# A Nanobody on Phosphopantetheine Adenylyltransferase, Residue by Residue

## The starting design and how it sits

The target is phosphopantetheine adenylyltransferase, an enzyme of coenzyme A biosynthesis. The binder is a nanobody, a single antibody domain that makes most of its contacts through three loops, CDR1 to CDR3. Both chains are numbered sequentially from their first residue.

Target sequence: MKRAVYAGSFDPITNGHIDVVERSLRFLDRIVIAVSRNPAKNPLFTVKERVSLIRSVFDGRDEIEVTTFDGLLVDFLDRIGIPLIIRGLRAVSDFEYEFQMALTNRKLRPSTDTLFLMPGQQYFYVSSSVVKEIAALGGSISCFVPAQVEQALKRKLHTVRGGYACRHRNDGTQRAGSARTGTAGNCGSRR

Starting nanobody: QVQLQESGGGSVQAGGSLRLSCVASGSDFRVLLMDWYRQAPGKQRELVAGIFADGVADYGDFVKGRFTISRDNAKNTVYLQMDSLKPEDTAVYYCAAIIRIRGEDPRLYWGHGTQVTVSS

Co-folded model of the target and the binder:
């Protein structure tokens, strides 16, 4: 059984994270999504809320387990007997940090290795921080997060979204968050 | 195909209690997330409470411990127990849910609302 851990803050989970999970399952039998309990800078969601969101996104998916950890990631990997880390790689600045962390983890536990996956091009700019910033300014985020994540953001930011989905498309077909009206709002996809 | 139906609204004197229910009905669906909102005349719609399938709940600031949200997953029902009601709680209360129908992406559904009136 091929297994890996996808660790992070997930505050909140985004379509970029989801794409990494789906891409990893092309090569893996199971993935453990591990939400870090380590202190985060200005978290919007509690750890419990983040876990609940991820579970709602992957509801009915037995190949995906959601859990938490604190302390060193490599110690968590050792406790559960999984030597492989999955990381998403979106930008050059992400690469430098992620490369350093991968080398550090392997030094701390030589049996551990890291597999980097690049999400689709449409998620190159998507991060939890960017999504939170757009939502706080009243912008539409339906292209970047699933419906339940969008709704949870509205709860936290005390914003009732006006029922519009992403209204622009580049190719005529795409996954889109629906507005209450059901109007064809499409989020562009090149892939 | 999937519908949300609120019930339990009505008139009550200040200090009283009401229990609202919201039932999701249809075939081959799962309720992922359920919210209660309210809207008073001339005011914007505001979050009262929300709950995930696993029972994790969140409340609007004005609730201050007076309301409790809960859900019965077997009945696809969410409850809002409203205690210590005040005249300013008078509003139409709306159920909203993120529901996944088998084979489809999750979508937001709204109920039609139920009136709550609190007299002094």
């Amino acid at each position: 059984m091929k297994r890996a851990v996808y660790a992070g803050s997930f505050d909140p989970i985004t379509n970029g994270h989801i794409d990494v999970v789906e891409r990893s399952l092309r090569f893996l039998d199971r993935i453990v999504i591990a939400v870090s309990r380590n202190p985060a800078k200005n978290p919007l969601f509690t750890v419990k809320e983040r876990v609940s969101l991820i579970r709602s996104v992957f509801d009915g998916r037995d190949e995906i387990e959601v859990t938490t950890f604190d302390g060193l990631l490599v110690d968590f990997l050792d406790r559960i007997g999984i030597p492989l880390i999955i990381r998403g790689l979106r930008a050059v600045s992400d690469f430098e940090y992620e490369f350093q962390m991968a080398l550090t983890n392997r030094k701390l536990r030589p049996s551990t290795d890291t597999l980097f996956l690049m999400p689709g091009q449409q998620y190159f700019y998507v991060s939890s921080s960017v999504v939170k910033e757009i939502a706080a300014l009243g912008g539409s985020i339906s292209c970047f997060v699933p419906a339940q994540v969008e709704q949870a953001l509205k709860r936290k930011l005390h914003t009732v979204r006006g029922g519009y989905a992403c209204r622009h498309r580049n190719d005529g077909t795409q996954r889109a968050g629906s507005a209450r009206t059901g109007t064809a709002g499409n989020c562009g996809s090149r892939r | 195909q999937v519908q949300l139906q609120e019930s339990g609204g009505g008139s009550v004197q200040a200090g009283g209690s009401l229990r609202l229910s919201c039932v999701a009905s249809g075939s081959d669906f799962r309720v992922l997330l359920m919210d209660w909102y309210r809207q008073a005349p001339g005011k914007q719609r505001e979050l009262v409470a929300g709950i995930f399938a696993d029972g994790v709940a969140d409340y609007g600031d004005f609730v201050k411990g007076r309301f409790t949200i809960s859900r019965d997953n077997a009945k696809n029902t969410v409850y809002l127990q409203m205690d210590s009601l005040k005249p300013e709680d008078t509003a139409v209360y709306y159920c909203a849910a993120i529901i996944r129908i088998r084979g489809e992406d999750p979508r937001l559904y709204w109920g039609h609302g139920t009136q709550v009136t609190v007299s002094s």

No laboratory measurement stands behind what follows: a structure prediction model supplied the poses, and its own rating of each interface decided how every effect was called. Whether any of these designs really binds is unknown.

In the starting pose, the nanobody sat across target helices carrying K48 to S56 and A147 to K156, with nearby loops at D59 and Q174 to T181. Binder D35, in CDR1, formed a salt bridge with target R155 and hydrogen-bonded to Q151. In CDR2, F52 packed against S52 and L53, D54 hydrogen-bonded to S52, and D58 paired with K156 while lying close to E49, which has the same charge. In CDR3, I98 lay against A147, Q148 and Q151, and R100 formed a salt bridge with D59. Binder R30 also paired with D59, and L32 packed against it.

## Around R155 and the Q148 helix

The first candidate carried D35H + I51Q, one mutation in CDR1 and one in CDR2. It is expected to greatly reduce affinity, so the starting design remained the incumbent. D35 had bonded to both R155 and Q151, while I51 only grazed R155. The model found no reliable placement for the variant. Histidine lacks aspartate's full negative charge, which probably weakened the pairing with R155, but the two mutations were not tested apart.

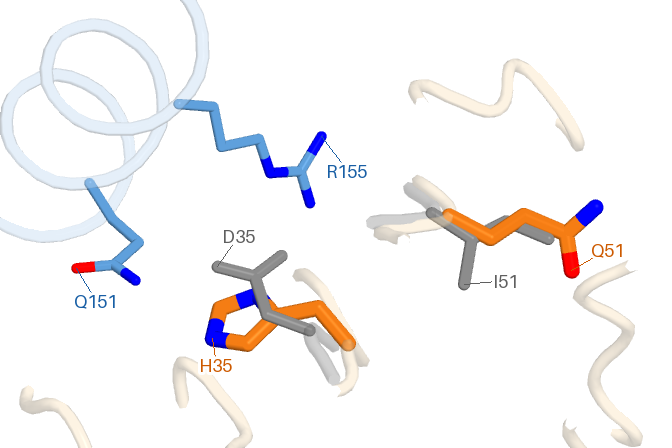
Close-up of D35H + I51Q laid onto the earlier design's pose, with old side chains in gray, new ones in orange and target residues Q151 and R155 in blue. The close-ups each come from a single predicted structure, whose polar contacts are dashed; the text follows the consensus of the predictions, so the two can differ.

The next candidate combined I98V + L108S, both in CDR3. The pair is expected to enhance affinity, and it became the incumbent. V98 kept the packing of I98 on A147, Q148 and Q151. L108 had made slight contact with Q151, and S108 made equally slight contact with A147. The pose shifted: L32 moved from D59 to Q148, while L33 and D35 lost their packing on R155. These contacts do not show where the gain came from, and the pair alone cannot say which mutation mattered.

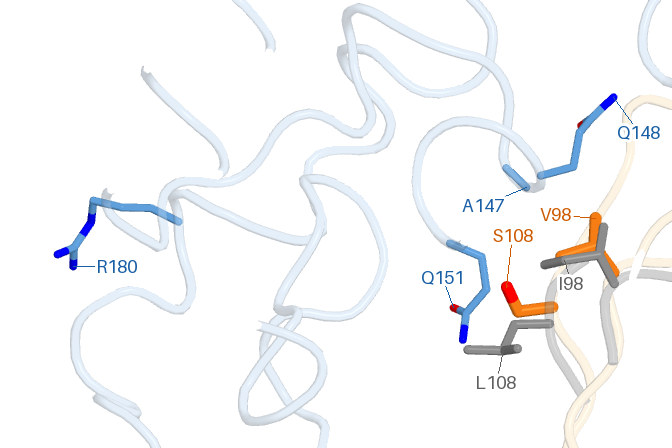
Close-up of I98V + L108S with target residues A147, Q148, Q151 and R180.

P106Y came next, also in CDR3, where P106 lightly touched A147 and Q148. This mutation is expected to lower affinity greatly, and the incumbent stayed. The model no longer placed the binder with confidence. Tyrosine is far larger than proline and carries a polar hydroxyl, so it may have suited this close contact poorly.

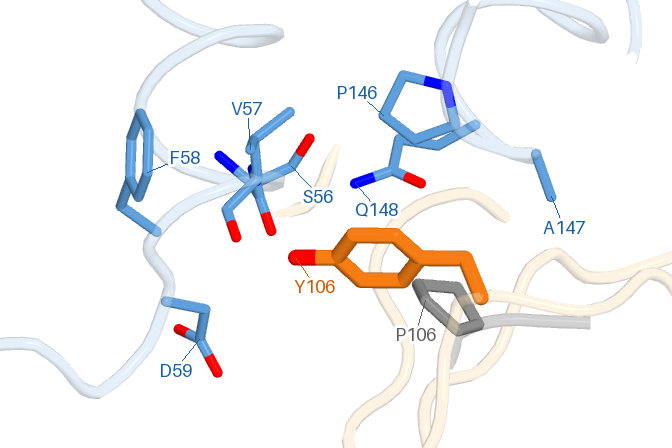
Close-up of P106Y laid onto the earlier design's pose, with target residues including S56, D59, P146, A147 and Q148.

## CDR2 at S52

The following candidate changed D54 in CDR2 to histidine. D54H is expected to reduce affinity greatly and was not carried forward. D54 had hydrogen-bonded to target S52 and packed against it; with histidine, no trustworthy pose emerged. Histidine is bulkier and lacks aspartate's full negative charge, either of which may have cost the contact with S52.

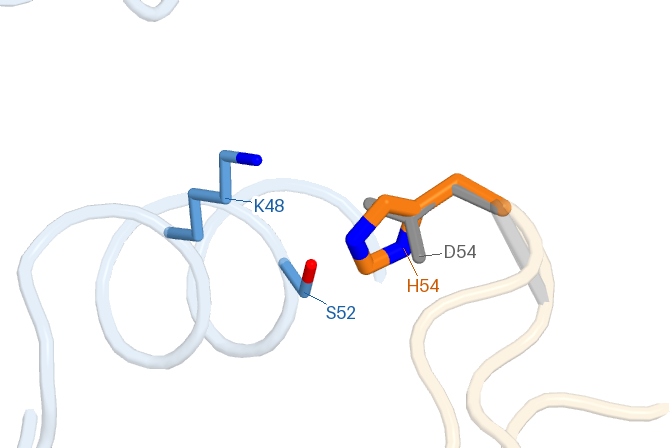
Close-up of D54H laid onto the earlier design's pose, with target residues K48 and S52.

## CDR3 from A147 to D59

Attention returned to CDR3 with R107H. A large loss of affinity is expected from this mutation, and the incumbent held. R107 had only grazed A147, yet the variant had no dependable pose. So slight a contact does not explain so large an effect.

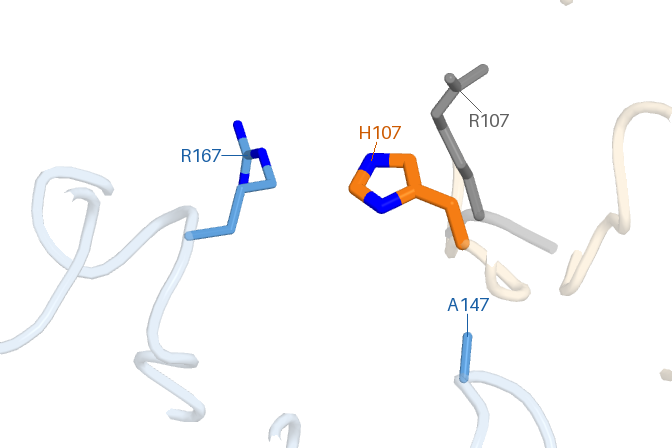
Close-up of R107H laid onto the earlier design's pose, with target residues A147 and R167.

P106G then tested the smallest residue where tyrosine had been tried. It too is expected to diminish affinity greatly, leaving the incumbent in place. Glycine has no side chain to replace proline's light contact with A147 and Q148, and the predicted placement became unreliable. With a larger and a smaller residue both failing, the likeliest reading is that a compact, nonpolar side chain suits this spot.

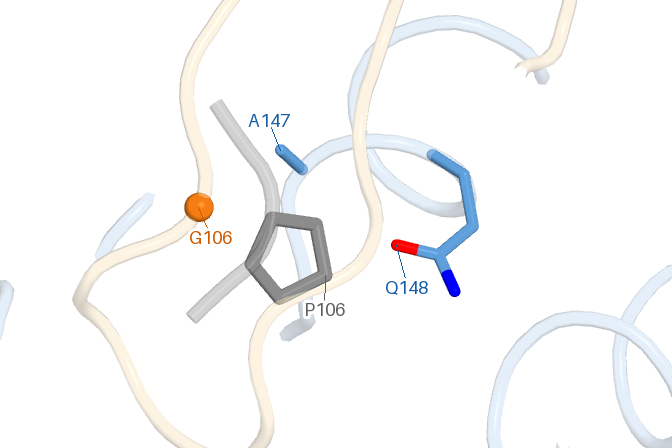
Close-up of P106G laid onto the earlier design's pose, with target residues A147 and Q148.

The next candidate, V98I, restored isoleucine at position 98 while keeping S108. It is expected to leave affinity about unchanged, so V98 stayed in the incumbent. Both side chains packed on A147, Q148 and Q151, although the pose shifted. Both are nonpolar and branched, which probably makes them interchangeable here. The result also helps to untangle the earlier pair: since this candidate differed from the starting design only by L108S, that mutation probably supplied most of the gain.

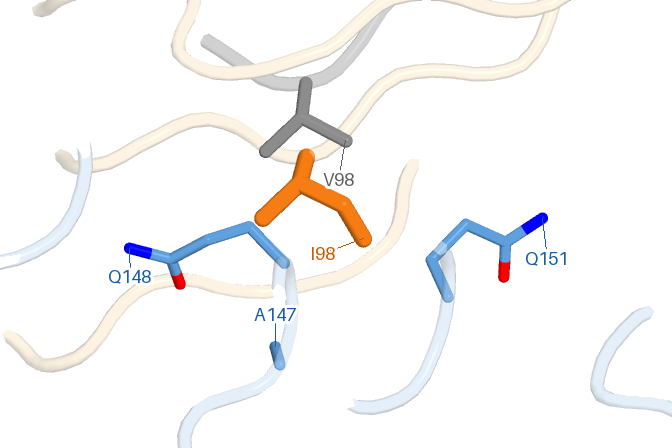
Close-up of V98I with target residues A147, Q148 and Q151.

R100L replaced a charged CDR3 side chain with a nonpolar one. The mutation is expected to reduce affinity greatly, and the incumbent was kept. R100 had formed a salt bridge with D59, and the leucine variant lacked a confident pose. Leucine carries no charge to pair with D59, the probable reason for the loss.

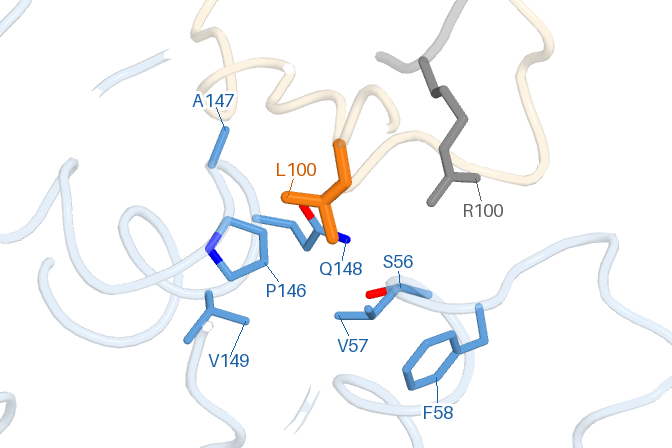
Close-up of R100L laid onto the earlier design's pose, with target residues including S56, F58, P146, A147 and Q148.

## From the CDR2 backbone to CDR1

G50L placed a sizeable side chain at the start of CDR2, where there had been none. This is expected to weaken affinity greatly, and it was set aside. The backbone of G50 had hydrogen-bonded to R155. Leucine has a backbone too, so its added bulk is the likelier problem; the model could not settle the variant's position.

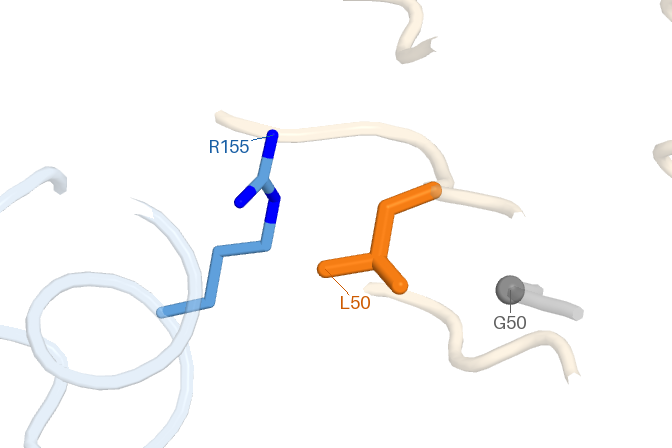
Close-up of G50L with target residue R155.

The next candidate paired R100L + D105Y, both in CDR3. Together they are expected to cause a large drop in affinity, and the incumbent stood. R100 again gave up its salt bridge with D59, while D105 had made no steady contact with the target. The pose was again unreliable. Losing the charge at position 100 may be enough to explain this, as R100L had fared just as poorly alone, but the effect of D105Y remains unknown.

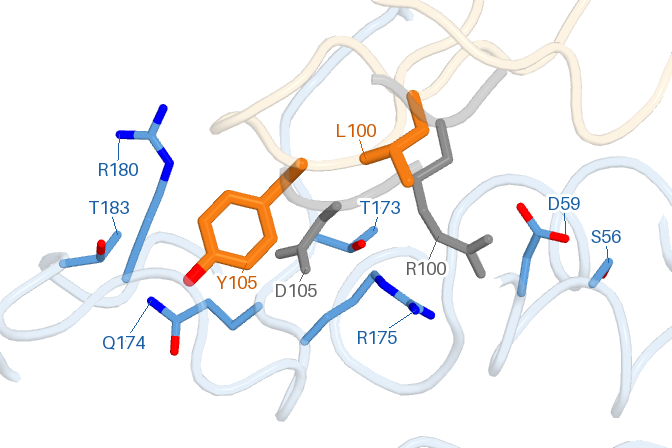
Close-up of R100L + D105Y with target residues including D59, Q174, R175 and R180.

L33P then altered the middle of CDR1. The mutation is expected to reduce affinity greatly and was not kept. L33 had packed on Q148 and Q151, and no confident placement survived the change. Proline is smaller than leucine and restricts the backbone, so it probably could not preserve that packing.

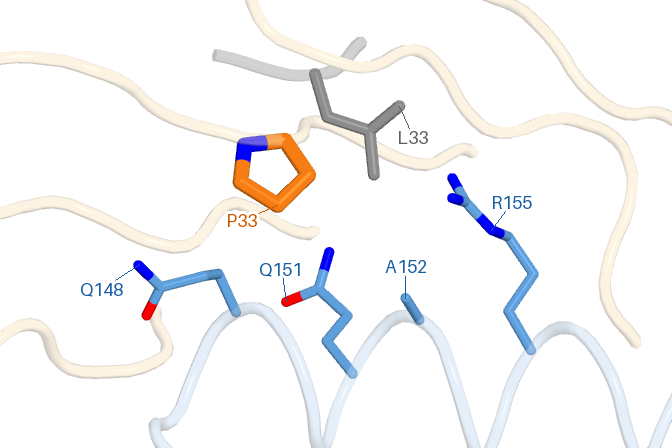
Close-up of L33P with target residues Q148, Q151, A152 and R155.

## CDR1 facing Q148, and its neighbors

At the adjacent position, L32S exchanged a nonpolar side chain for a small polar one. The mutation is expected to enhance affinity greatly, and it became the incumbent. L32 had packed on Q148; S32 only skimmed S56 and Q148, while P106 in CDR3 now packed firmly on A147 and Q148. A small polar residue probably suits these polar neighbors and leaves P106 more room.

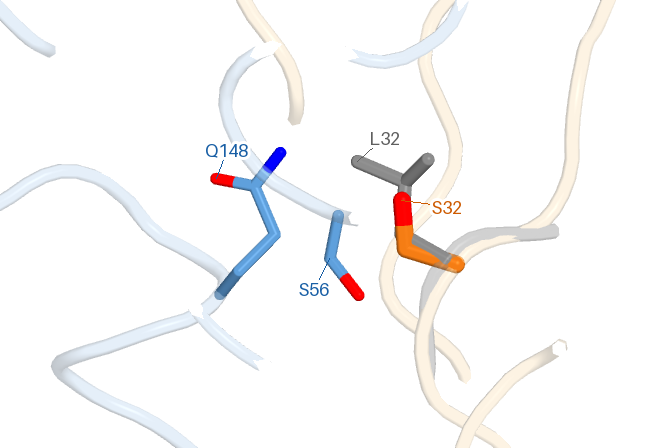
Close-up of L32S, with the old binder laid onto the new pose and target residues S56 and Q148.

F29L + D105Q joined a CDR1 mutation to one in CDR3. The combination is expected to improve affinity, and it was carried forward. Neither F29 nor L29 touched the target steadily. D105 had come to form a salt bridge with R191, which Q105 lost, and R100 lost a hydrogen bond to the backbone of V57. F52 gained packing on E49, but the contacts do not clearly explain the improvement, and neither mutation can claim it.

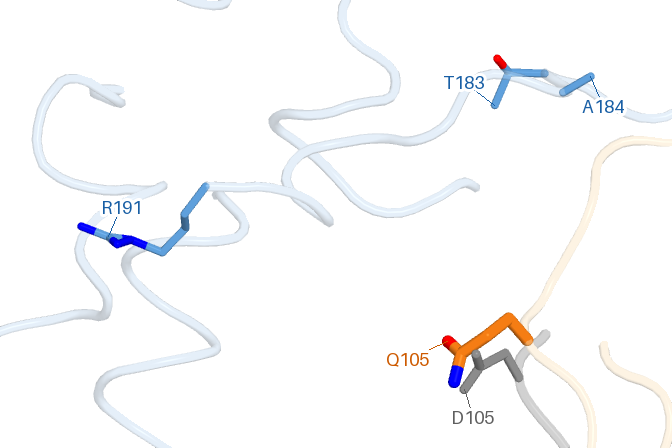
Close-up of D105Q, from the candidate F29L + D105Q, with target residues T183, A184 and R191.

The next candidate, L33Q + P106N, put polar side chains at two packing positions. It is expected to reduce affinity, though less drastically than L33P had, and the incumbent remained. Q33 kept its packing on Q148 and Q151 but lost A152; N106 kept Q148 but lost A147. The pose shifted, F52 gained packing on R155, and W110 lost its packing on Q174. Polar groups probably suit the lost alanine contacts less well, though the two mutations cannot be separated.

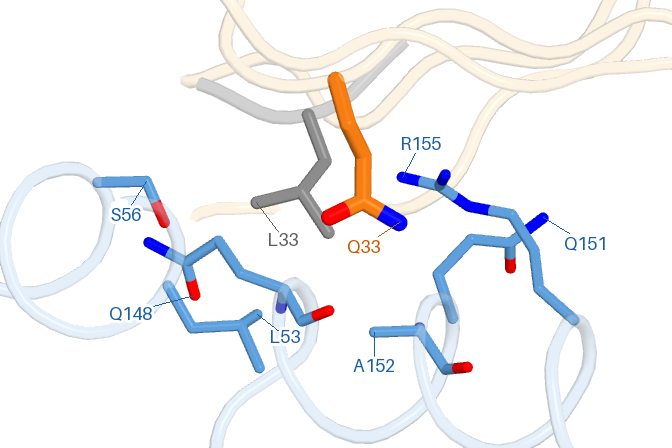
Close-up of L33Q, from the candidate L33Q + P106N, with target residues including Q148, Q151, A152 and R155.

S32I returned a bulky nonpolar side chain to position 32. It is expected to reduce affinity greatly, and S32 was retained. I32 packed on Q148, as L32 once had, but P106 lost its packing on A147 and Q148, and S108 lost a hydrogen bond to Q151. D58 gained packing on R155. Bulk at position 32 probably crowds out better contacts made by CDR3.

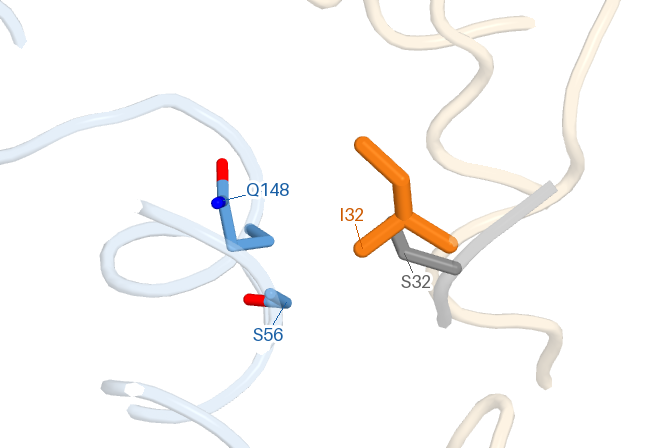
Close-up of S32I with target residues S56 and Q148.

## CDR2 beside E49 and K156

D58T replaced a charged CDR2 residue with a neutral, polar one. The mutation is expected to enhance affinity, and it became the incumbent. D58 had paired with K156 but sat close to the like-charged E49; T58 gave up that salt bridge and hydrogen-bonded to E49 instead. The pose shifted, L33 and D35 regained packing on R155, and the backbone of I51 hydrogen-bonded to R155. Relief from the repulsion probably outweighed the lost pairing.

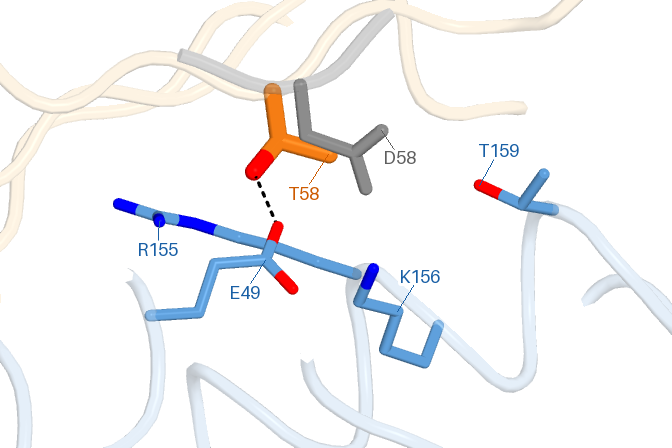
Close-up of D58T with target residues E49, R155, K156 and T159.

## The final design

The best design of the run was this last incumbent, which carried F29L, L32S, D58T, I98V, D105Q and L108S. It is expected to bind with much greater affinity than the starting design, and its modelled interface was confident.

Final nanobody: QVQLQESGGGSVQAGGSLRLSCVASGSDLRVSLMDWYRQAPGKQRELVAGIFADGVATYGDFVKGRFTISRDNAKNTVYLQMDSLKPEDTAVYYCAAVIRIRGEQPRSYWGHGTQVTVSS

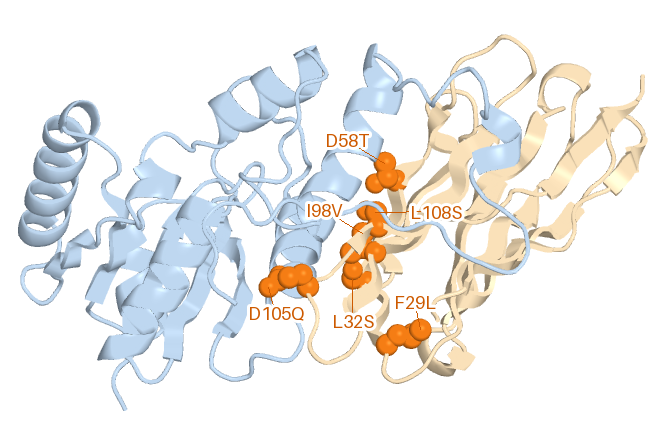
The whole final complex, with the target in pale blue, the binder in pale orange and the side chains that differ from the start shown as orange spheres.

## What this target wants from a binder

The predictions favor a negative charge at binder position 35, facing R155 and Q151, though the only test there also changed I51. They favor keeping D54 beside S52, and glycine at position 50, where added bulk fared badly. Near E49, a neutral polar residue at 58 is preferred to an acid, even at the cost of a salt bridge to K156.

Against A147, Q148 and Q151, position 98 wants a branched nonpolar side chain, with valine and isoleucine about equal. Position 106 favors proline over tyrosine or glycine; asparagine was tried only alongside L33Q. Leucine at 33 looks best kept, with the same doubt about glutamine but a clear warning against proline. Serine suits position 108, probably accounting for most of the gain first seen with I98V.

Position 32 gives the clearest lesson: small and polar was favored, and bulky nonpolar residues were disfavored in both directions of testing. More contact at one position can cost better contacts elsewhere.

R100 is best left alone, since both candidates that lost it fared badly, although its salt bridge with D59 is not among the final design's main contacts. R107 also seems worth keeping, for reasons the contacts do not reveal. The benefit of F29L + D105Q remains shared and unexplained.